Designing a binder for a Trm112 family protein

How can a small protein hold a surface that mixes greasy side chains with charges and exposed backbone? Nonpolar groups gain from being covered, while polar groups need new partners for the water they lose. That is the problem at this site on a Trm112 family protein from Planctomycetota, approached here with a 92-residue minibinder.

Target sequence, which may be one domain of the protein: MPINLQPYAQLLVCPACRSRLIVDGPSFVCSSDSCRLRYAVKDDIPVMLSDEAQPVAPDAWVAIVQQATANHS

Starting binder sequence: MNSSKKFRSLLIRLIELVENLLSIVFKSSKKENKKLKKEYVSLFEKRAEKWSEEEIEELKELFERIEKNKKRKKSAIGIIESILSAPERKNI

A model of the two together, with the target as the first chain:
């Protein structure tokens, strides 16, 4: 069973900029346009370390944010 | 409802896990990290007292997974710092 990341998103913030996180597949993505970092989940453990985060291209980031907004009222 | 026996049992276990994991992360560090560890544990406990039983259970399971996976021990500090950086929920 894949773990549900939404409970962790309620408790965690982006370690680089402290913005809210969006769950995107098996990862967390920072909701700040000026940050746009992705934090992996490895072995069902969020890797919340900014020096291990991967940048998200602006187009991909916009799509992720738009999808998250559309799925929530 | 934070005073239930289940809630308190979960909270105690969670704080033990946090303290143990921070000790592992800090063990190769300078003496001043002992003071920082105590500060993080105290702040974490203060935050956790306001969480639901479900939130505490989820974090307990997460830190248990980290404790069992030595290659992921650095993730404990990142998660703890992220939690401590979040604003209080009622401050917005």
């Amino acid at each position: 069973m894949p773990i549900n990341l939404q409970p962790y998103a309620q408790l965690l913030v982006c370690p680089a900029c402290r913005s809210r996180l969006i769950v995107d597949g098996p990862s967390f993505v920072c909701s700040s346009d000026s940050c746009r970092l992705r934090y992996a989940v490895k072995d069902d453990i969020p890797v919340m370390l900014s020096d291990e985060a991967q940048p998200v291209a602006p187009d991909a980031w916009v799509a992720i944010v738009q999808q998250a907004t559309a799925n929530h009222s | 409802m934070n005073s239930s026996k289940k809630f308190r049992s979960l909270l105690i276990r969670l704080i033990e896990l946090v303290e143990n994991l921070l000790s592992i992360v800090f063990k190769s560090s300078k003496k001043e990290n002992k003071k920082l560890k105590k500060e993080y544990v105290s702040l974490f406990e203060k935050r956790a007292e306001k969480w639901s039983e479900e939130e505490i259970e989820e974090l307990k399971e997460l830190f248990e997974r980290i404790e069992k996976n030595k290659k992921r021990k650095k993730s404990a500090i990142g998660i703890i710092e992220s939690i401590l950086s979040a604003p209080e929920r009622k401050n917005i």

All structures and binding effects here come from computation, with none measured. The binder meets the target mainly through its third and fourth helices and nearby loops. Every swap is made in the binder, and each variant is compared with the parent, the best design so far.

What happens when glutamate 58 goes to arginine and arginine 65 to alanine, both in helix 3? Prediction: the pair is damaging. Position 58 keeps its contacts with the target's Pro7 and Tyr8. Alanine still touches the target's Ile45, but cannot make arginine's hydrogen bonds to Tyr8 and the Asp44 backbone, a plausible source of the loss.

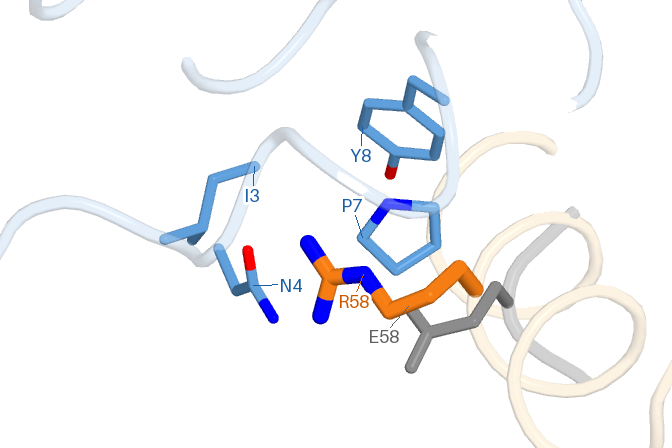
Glutamate 58 to arginine, with the old side chain gray, the new one orange and target residues, including Pro7 and Tyr8, blue. Throughout, dashed lines are the polar contacts of just the one model drawn; the description keeps to bonds found in a majority of the models.

What about arginine 65 to tryptophan, with isoleucine 83 to phenylalanine in helix 4? Prediction: this variant comes out behind. Tryptophan bonds to the target's Asp43 backbone in place of Tyr8 and the Asp44 backbone. Phenylalanine only grazes the target's Leu11 and Leu12, where isoleucine rested against Leu12. A larger side chain need not fit more closely.

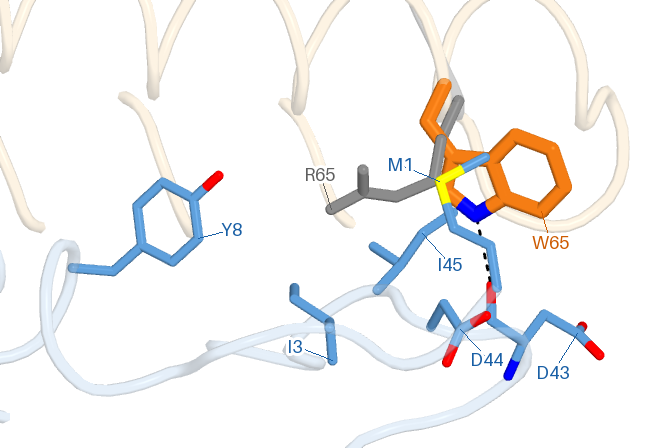
Arginine 65 to tryptophan, near the target's Tyr8, Asp43, Asp44 and Ile45.

How does helix 3 respond to glutamate 58 to aspartate and leucine 62 to asparagine? Prediction: the swaps are severely damaging. The shorter aspartate keeps the target's Pro7 but loses Tyr8. Asparagine gains a hydrogen bond to Tyr8 while giving up leucine's cover of the target's Ile45 and Pro46. The binder's Glu55 and Leu59 also leave the target's Leu11, suggesting a wider disturbance of nonpolar contact.

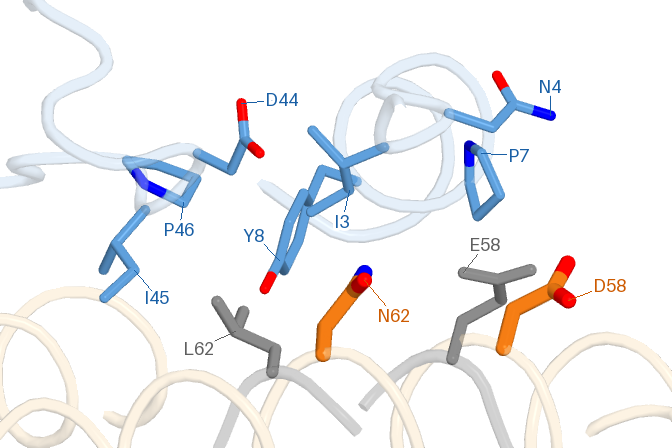
Leucine 62 to asparagine and glutamate 58 to aspartate, with the target's Pro7, Tyr8, Ile45 and Pro46.

Suppose leucine 59 goes to valine in helix 3, and serine 82 to tyrosine in helix 4? Prediction: the variant falls far behind. In the parent, leucine lies against the target's Tyr8 and Leu11, and serine bonds to the Val13 backbone. The variant cannot be placed reliably on the target, so there are no new contacts to explain the result.

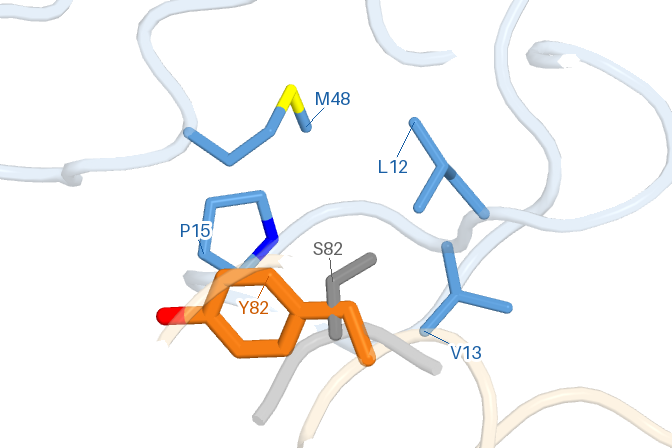
Serine 82 to tyrosine, with the target's Leu12, Val13, Pro15 and Met48.

What if arginine 65 to tryptophan is paired with isoleucine 79 to methionine in helix 4? Prediction: this combination is damaging. Flexible methionine extends the contact from the target's Met48 to Leu12 and Pro46. Tryptophan again lacks arginine's bonds to the target's Tyr8 and Asp44, and the binder's Asn69 loses its bond to Asp43. The polar losses may outweigh the added cover.

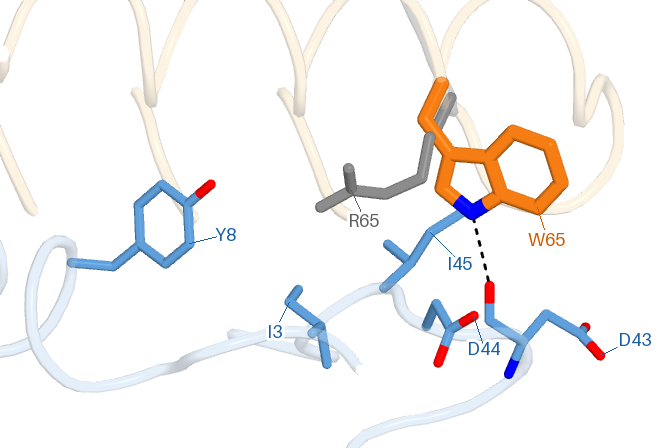
Arginine 65 to tryptophan, beside the target's Tyr8, Asp43, Asp44 and Ile45.

Where do glutamate 58 to leucine and glutamate 61 to aspartate, both in helix 3, lead? Prediction: the pair is advantageous, and this variant becomes the parent. Leucine keeps contact with the target's Pro7 and Tyr8, though the backbone hydrogen bond to Tyr8 goes. A nonpolar side chain plausibly suits those rings better than a charge. The binder's Asn69 also reaches the target's Ile45. Position 61 has no lasting contact either way, but its contribution cannot be separated.

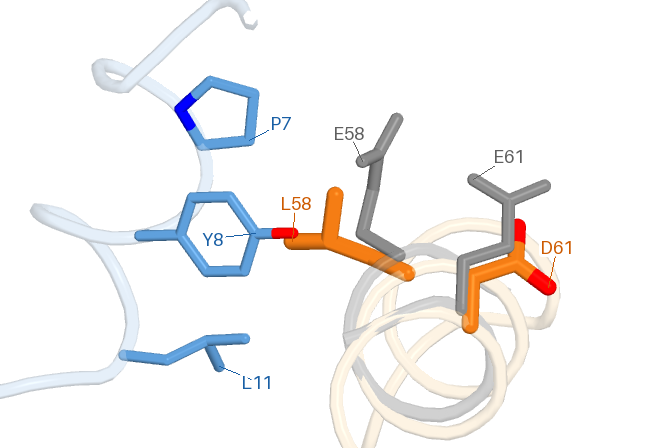
Glutamate 58 to leucine and glutamate 61 to aspartate, with the target's Pro7, Tyr8 and Leu11.

How do leucine 59 to methionine and leucine 62 to glutamate fare in the same helix? Prediction: they are tolerated without gain, so the parent stays. Methionine preserves contact with the target's Tyr8 and Leu11. Glutamate loses the target's Ile45, but still touches Tyr8 and Pro46 and adds a hydrogen bond to Tyr8, perhaps an even trade.

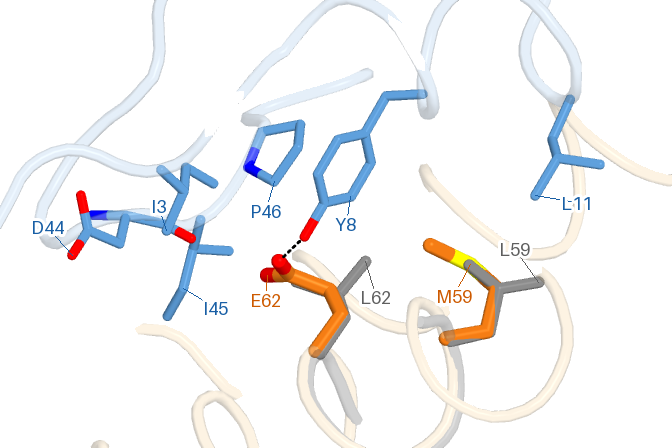
Leucine 62 to glutamate and leucine 59 to methionine, with the target's Tyr8, Leu11, Ile45 and Pro46.

What follows from isoleucine 66 to glutamine in helix 3 and lysine 74 to arginine in helix 4? Prediction: the variant trails the parent. Arginine turns a faint contact with the target's Leu49 into a firmer one and forms salt bridges with Asp51 and Glu52. Glutamine, however, puts a polar group against the target's Ile45, and the binder's Arg65 loses its bond to Tyr8. Exposed salt bridges compete with water and may not repay such costs.

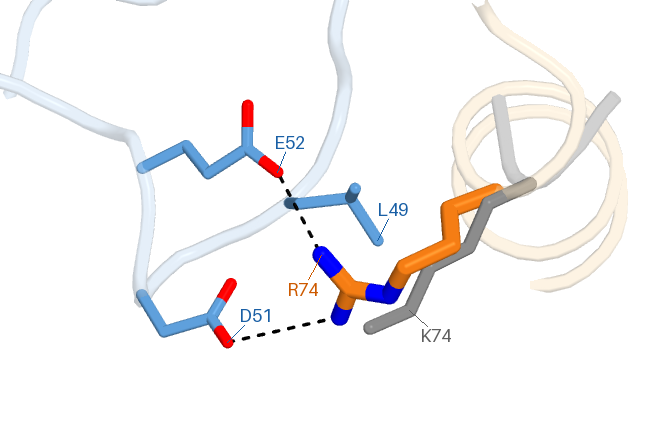
Lysine 74 to arginine, with the target's Leu49, Asp51 and Glu52.

And leucine 58 to glutamine, with asparagine 69 to aspartate in the loop after helix 3? Prediction: these swaps are damaging. Glutamine regains the backbone bond to the target's Tyr8 but no longer lies against it. Aspartate gives up asparagine's contact with the target's Ile45 and replaces a hydrogen bond to Asp43 with a likely repulsion between negative charges.

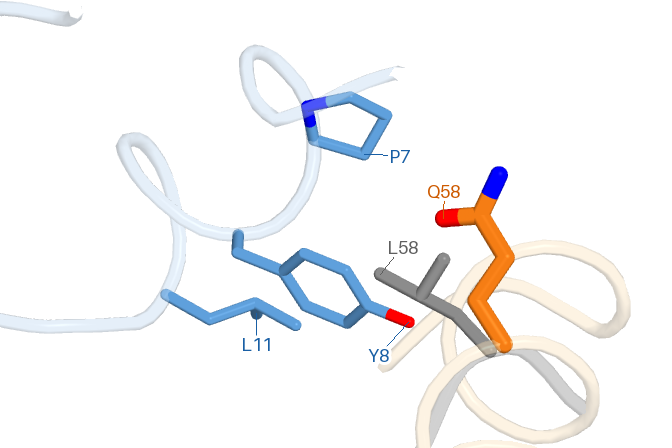
Leucine 58 to glutamine, with the target's Pro7, Tyr8 and Leu11.

What comes of glutamate 55 to asparagine in helix 3 and isoleucine 79 to valine in helix 4? Prediction: the variant is about level with the parent, which is retained. Asparagine still meets the target's Leu11, although the binder's Trp51 leaves it. The smaller valine only brushes the target's Leu12, Pro46 and Met48, so close contact with Met48 from here seems dispensable.

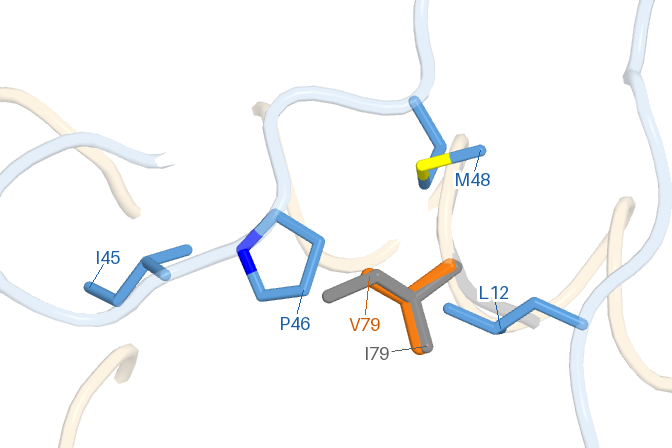
Isoleucine 79 to valine, with the target's Leu12, Pro46 and Met48.

What is the effect of serine 23 to proline in helix 1 and serine 85 to lysine in helix 4? Prediction: the pair is tolerated, but does not displace the parent. Lysine keeps serine's contact with the target's Arg18 and reaches Pro15, bonding to its backbone. Position 23 makes no consistent target contact. Proline tends to disrupt helices, so it could be masking a benefit.

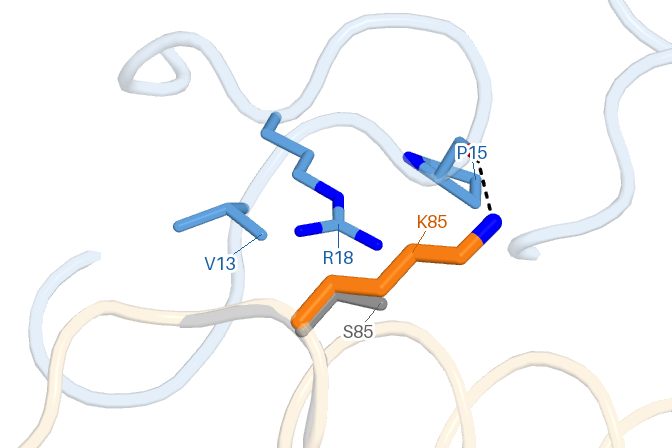
Serine 85 to lysine, with the target's Val13, Pro15 and Arg18.

How about glycine 78 to asparagine in helix 4 and proline 87 to leucine in the following loop? Prediction: this variant comes out behind. Asparagine settles against the target's Met48 and Leu49, which glycine hardly reached. Leucine loses proline's slight contact with the target's Val13, and the binder's Ser85 and Ala86 lose Arg18 and Val13, respectively. Proline's rigidity may help position this stretch.

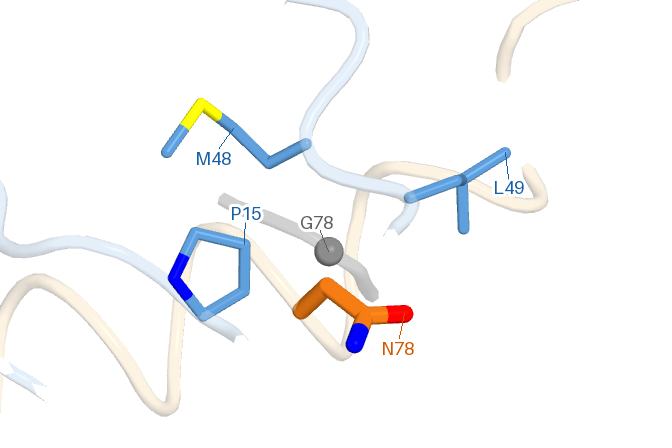
Glycine 78 to asparagine, with the target's Pro15, Met48 and Leu49.

What if glutamate 55 goes to proline in helix 3, and alanine 86 to glutamate in the loop after helix 4? Prediction: the combination is damaging. Position 55 still touches the target's Leu11, and position 86 its Val13, so these contacts explain little. Strain from proline, or a charge beside nonpolar valine, could be responsible.

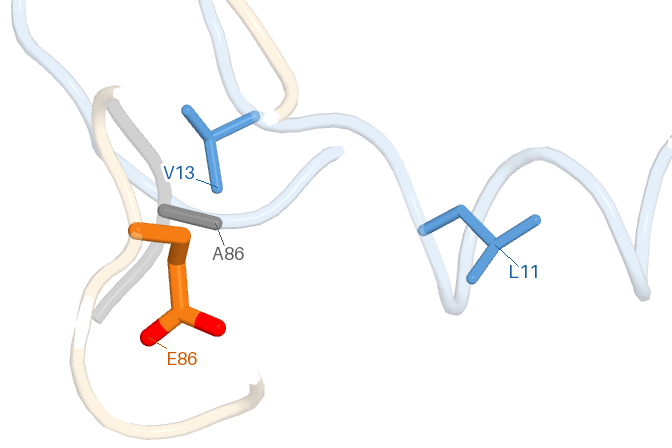
Alanine 86 to glutamate, with the target's Leu11 and Val13.

How do leucine 62 to isoleucine and alanine 86 to phenylalanine compare with the parent? Prediction: they come out far behind. Phenylalanine spreads from the target's Val13 across Gln10, Leu11 and Leu12. Isoleucine, which branches nearer the backbone than leucine, loses the target's Ile45, and the binder's Arg65 loses its bond to Tyr8. Either shape change might unsettle the fit.

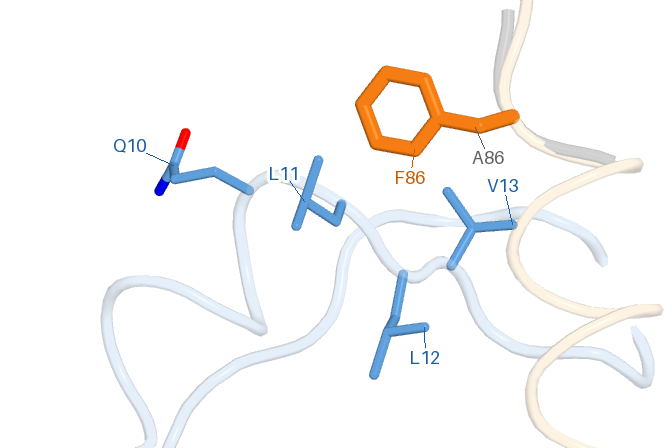
Alanine 86 to phenylalanine, with the target's Gln10, Leu11, Leu12 and Val13.

What do glutamate 55 to lysine and isoleucine 66 to leucine do in helix 3? Prediction: together they are damaging. Position 55 keeps the target's Leu11 and position 66 keeps Ile45. Elsewhere, the binder's Trp51 and Ala86 lose the target's Leu11 and Val13, hinting at a shift in seating without revealing its cause.

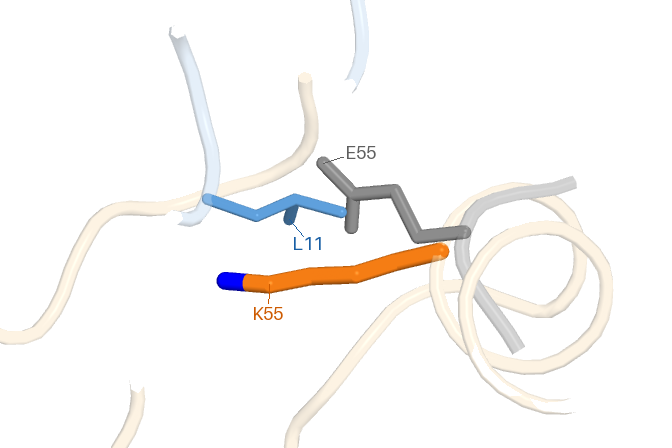
Glutamate 55 to lysine, with the target's Leu11.

Suppose leucine 58 goes back to glutamate, while isoleucine 83 goes to valine? Prediction: the parent stays ahead. Glutamate touches the target's Pro7 and Tyr8 and restores the backbone bond to Tyr8, but returns a charge to those rings. Valine only skims the target's Leu11 and Leu12. Both swaps remove nonpolar material, which may explain the decline.

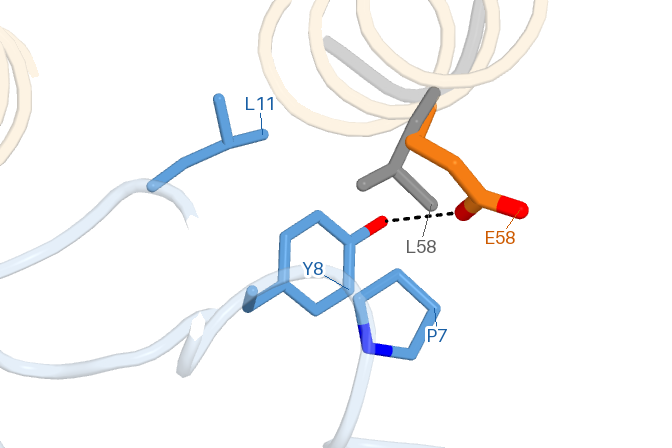
Leucine 58 to glutamate, with the target's Pro7, Tyr8 and Leu11.

What happens with lysine 73 to histidine and serine 85 to lysine, both in helix 4? Prediction: the variant comes out ahead and becomes the parent. Lysine 85 lies along the target's Pro15 and Arg18, bonds to the Pro15 backbone, and adds a backbone hydrogen bond with Arg18. The binder's Ser82 gains contact with the target's Leu12. Position 73 has no stable contact before or after. Lysine's reach is an appealing explanation, but it brought no gain alongside proline 23, so histidine may also matter.

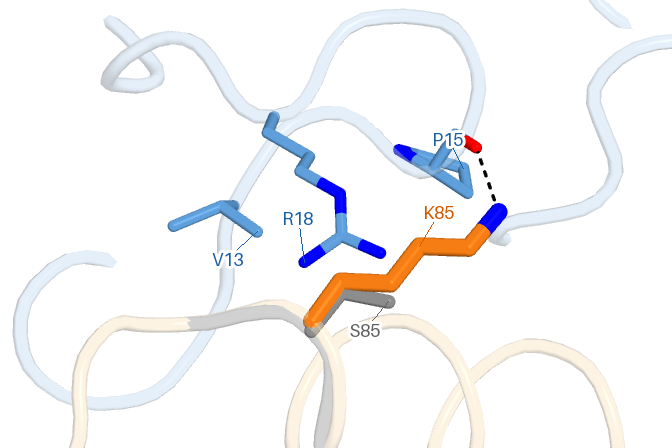
Serine 85 to lysine, beside the target's Val13, Pro15 and Arg18.

What about arginine 65 to glutamate in helix 3 and arginine 72 to valine in helix 4? Prediction: the swaps are damaging. Glutamate loses the bonds to the target's Tyr8 and Asp44 and scarcely reaches Ile45. Valine keeps the target's Lys42 and Ile45 but cannot form the salt bridge with Asp43. This acidic loop probably favors positive partners.

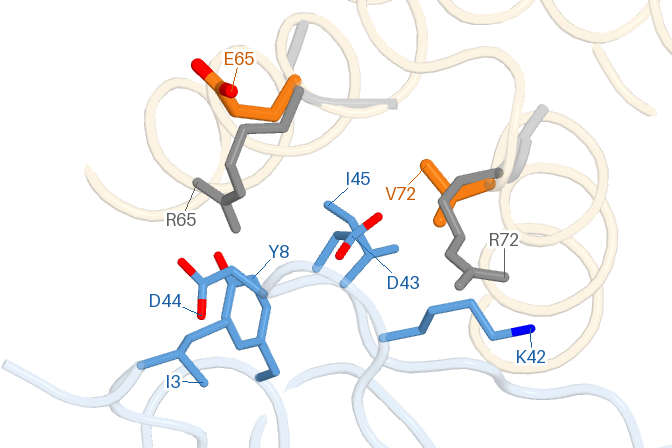
Arginine 72 to valine and arginine 65 to glutamate, with the target's Tyr8, Lys42, Asp43, Asp44 and Ile45.

How does helix 4 take glutamate 81 to isoleucine and serine 82 to alanine? Prediction: the pair is heavily damaging. Isoleucine touches the target's Pro15, where glutamate had no regular partner. Alanine keeps the target's Leu12, adds Met48 and bonds to Val13 backbone to backbone. Losing serine's hydroxyl or exposing a greasy isoleucine may be costly, but the contacts do not explain so large a drop.

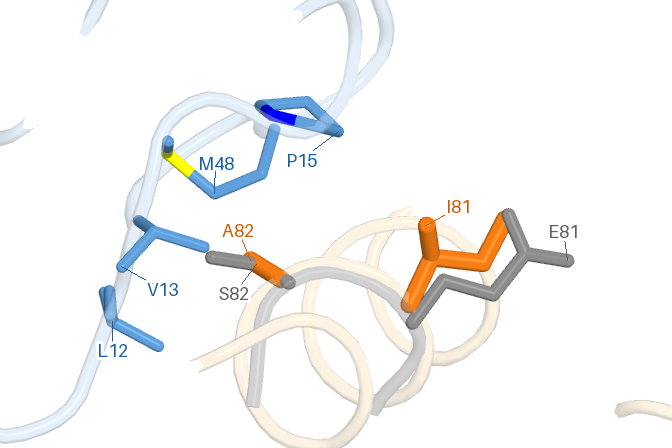
Serine 82 to alanine and glutamate 81 to isoleucine, with the target's Leu12, Val13, Pro15 and Met48.

The best design overall carries glutamate 58 to leucine, glutamate 61 to aspartate, lysine 73 to histidine and serine 85 to lysine. It comes out far ahead of the start in the prediction, with a confidently modelled interface.

Final binder sequence: MNSSKKFRSLLIRLIELVENLLSIVFKSSKKENKKLKKEYVSLFEKRAEKWSEEEIELLKDLFERIEKNKKRHKSAIGIIESILKAPERKNI

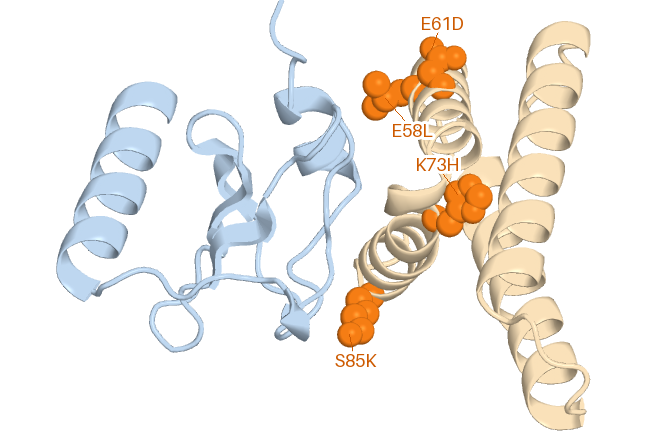
The whole final complex, with the target pale blue, the binder pale orange and side chains that differ from the start as orange spheres.

So what does this target want? Swaps came in pairs, so each preference is an inference. The predictions favor nonpolar cover of the target's Pro7, Tyr8, Leu11, Leu12 and Ile45, supplied by the binder's Leu58, Leu59, Leu62, Ile66 and Ile83. There is some latitude: methionine 59 with glutamate 62 is tolerated, as is asparagine 55 with valine 79.

Around the target's Asp43 and Asp44, the predictions favor hydrogen-bond donors and positive charge from the binder's Arg65, Asn69 and Arg72. Along the target's loop from Val13 to Arg18, they favor a small hydroxyl at binder position 82, a long lysine at 85, and alanine and proline at 86 and 87. They discourage negative charge facing the acidic loop, asparagine or isoleucine at binder position 62, and adding bulk or salt bridges at the expense of existing contacts.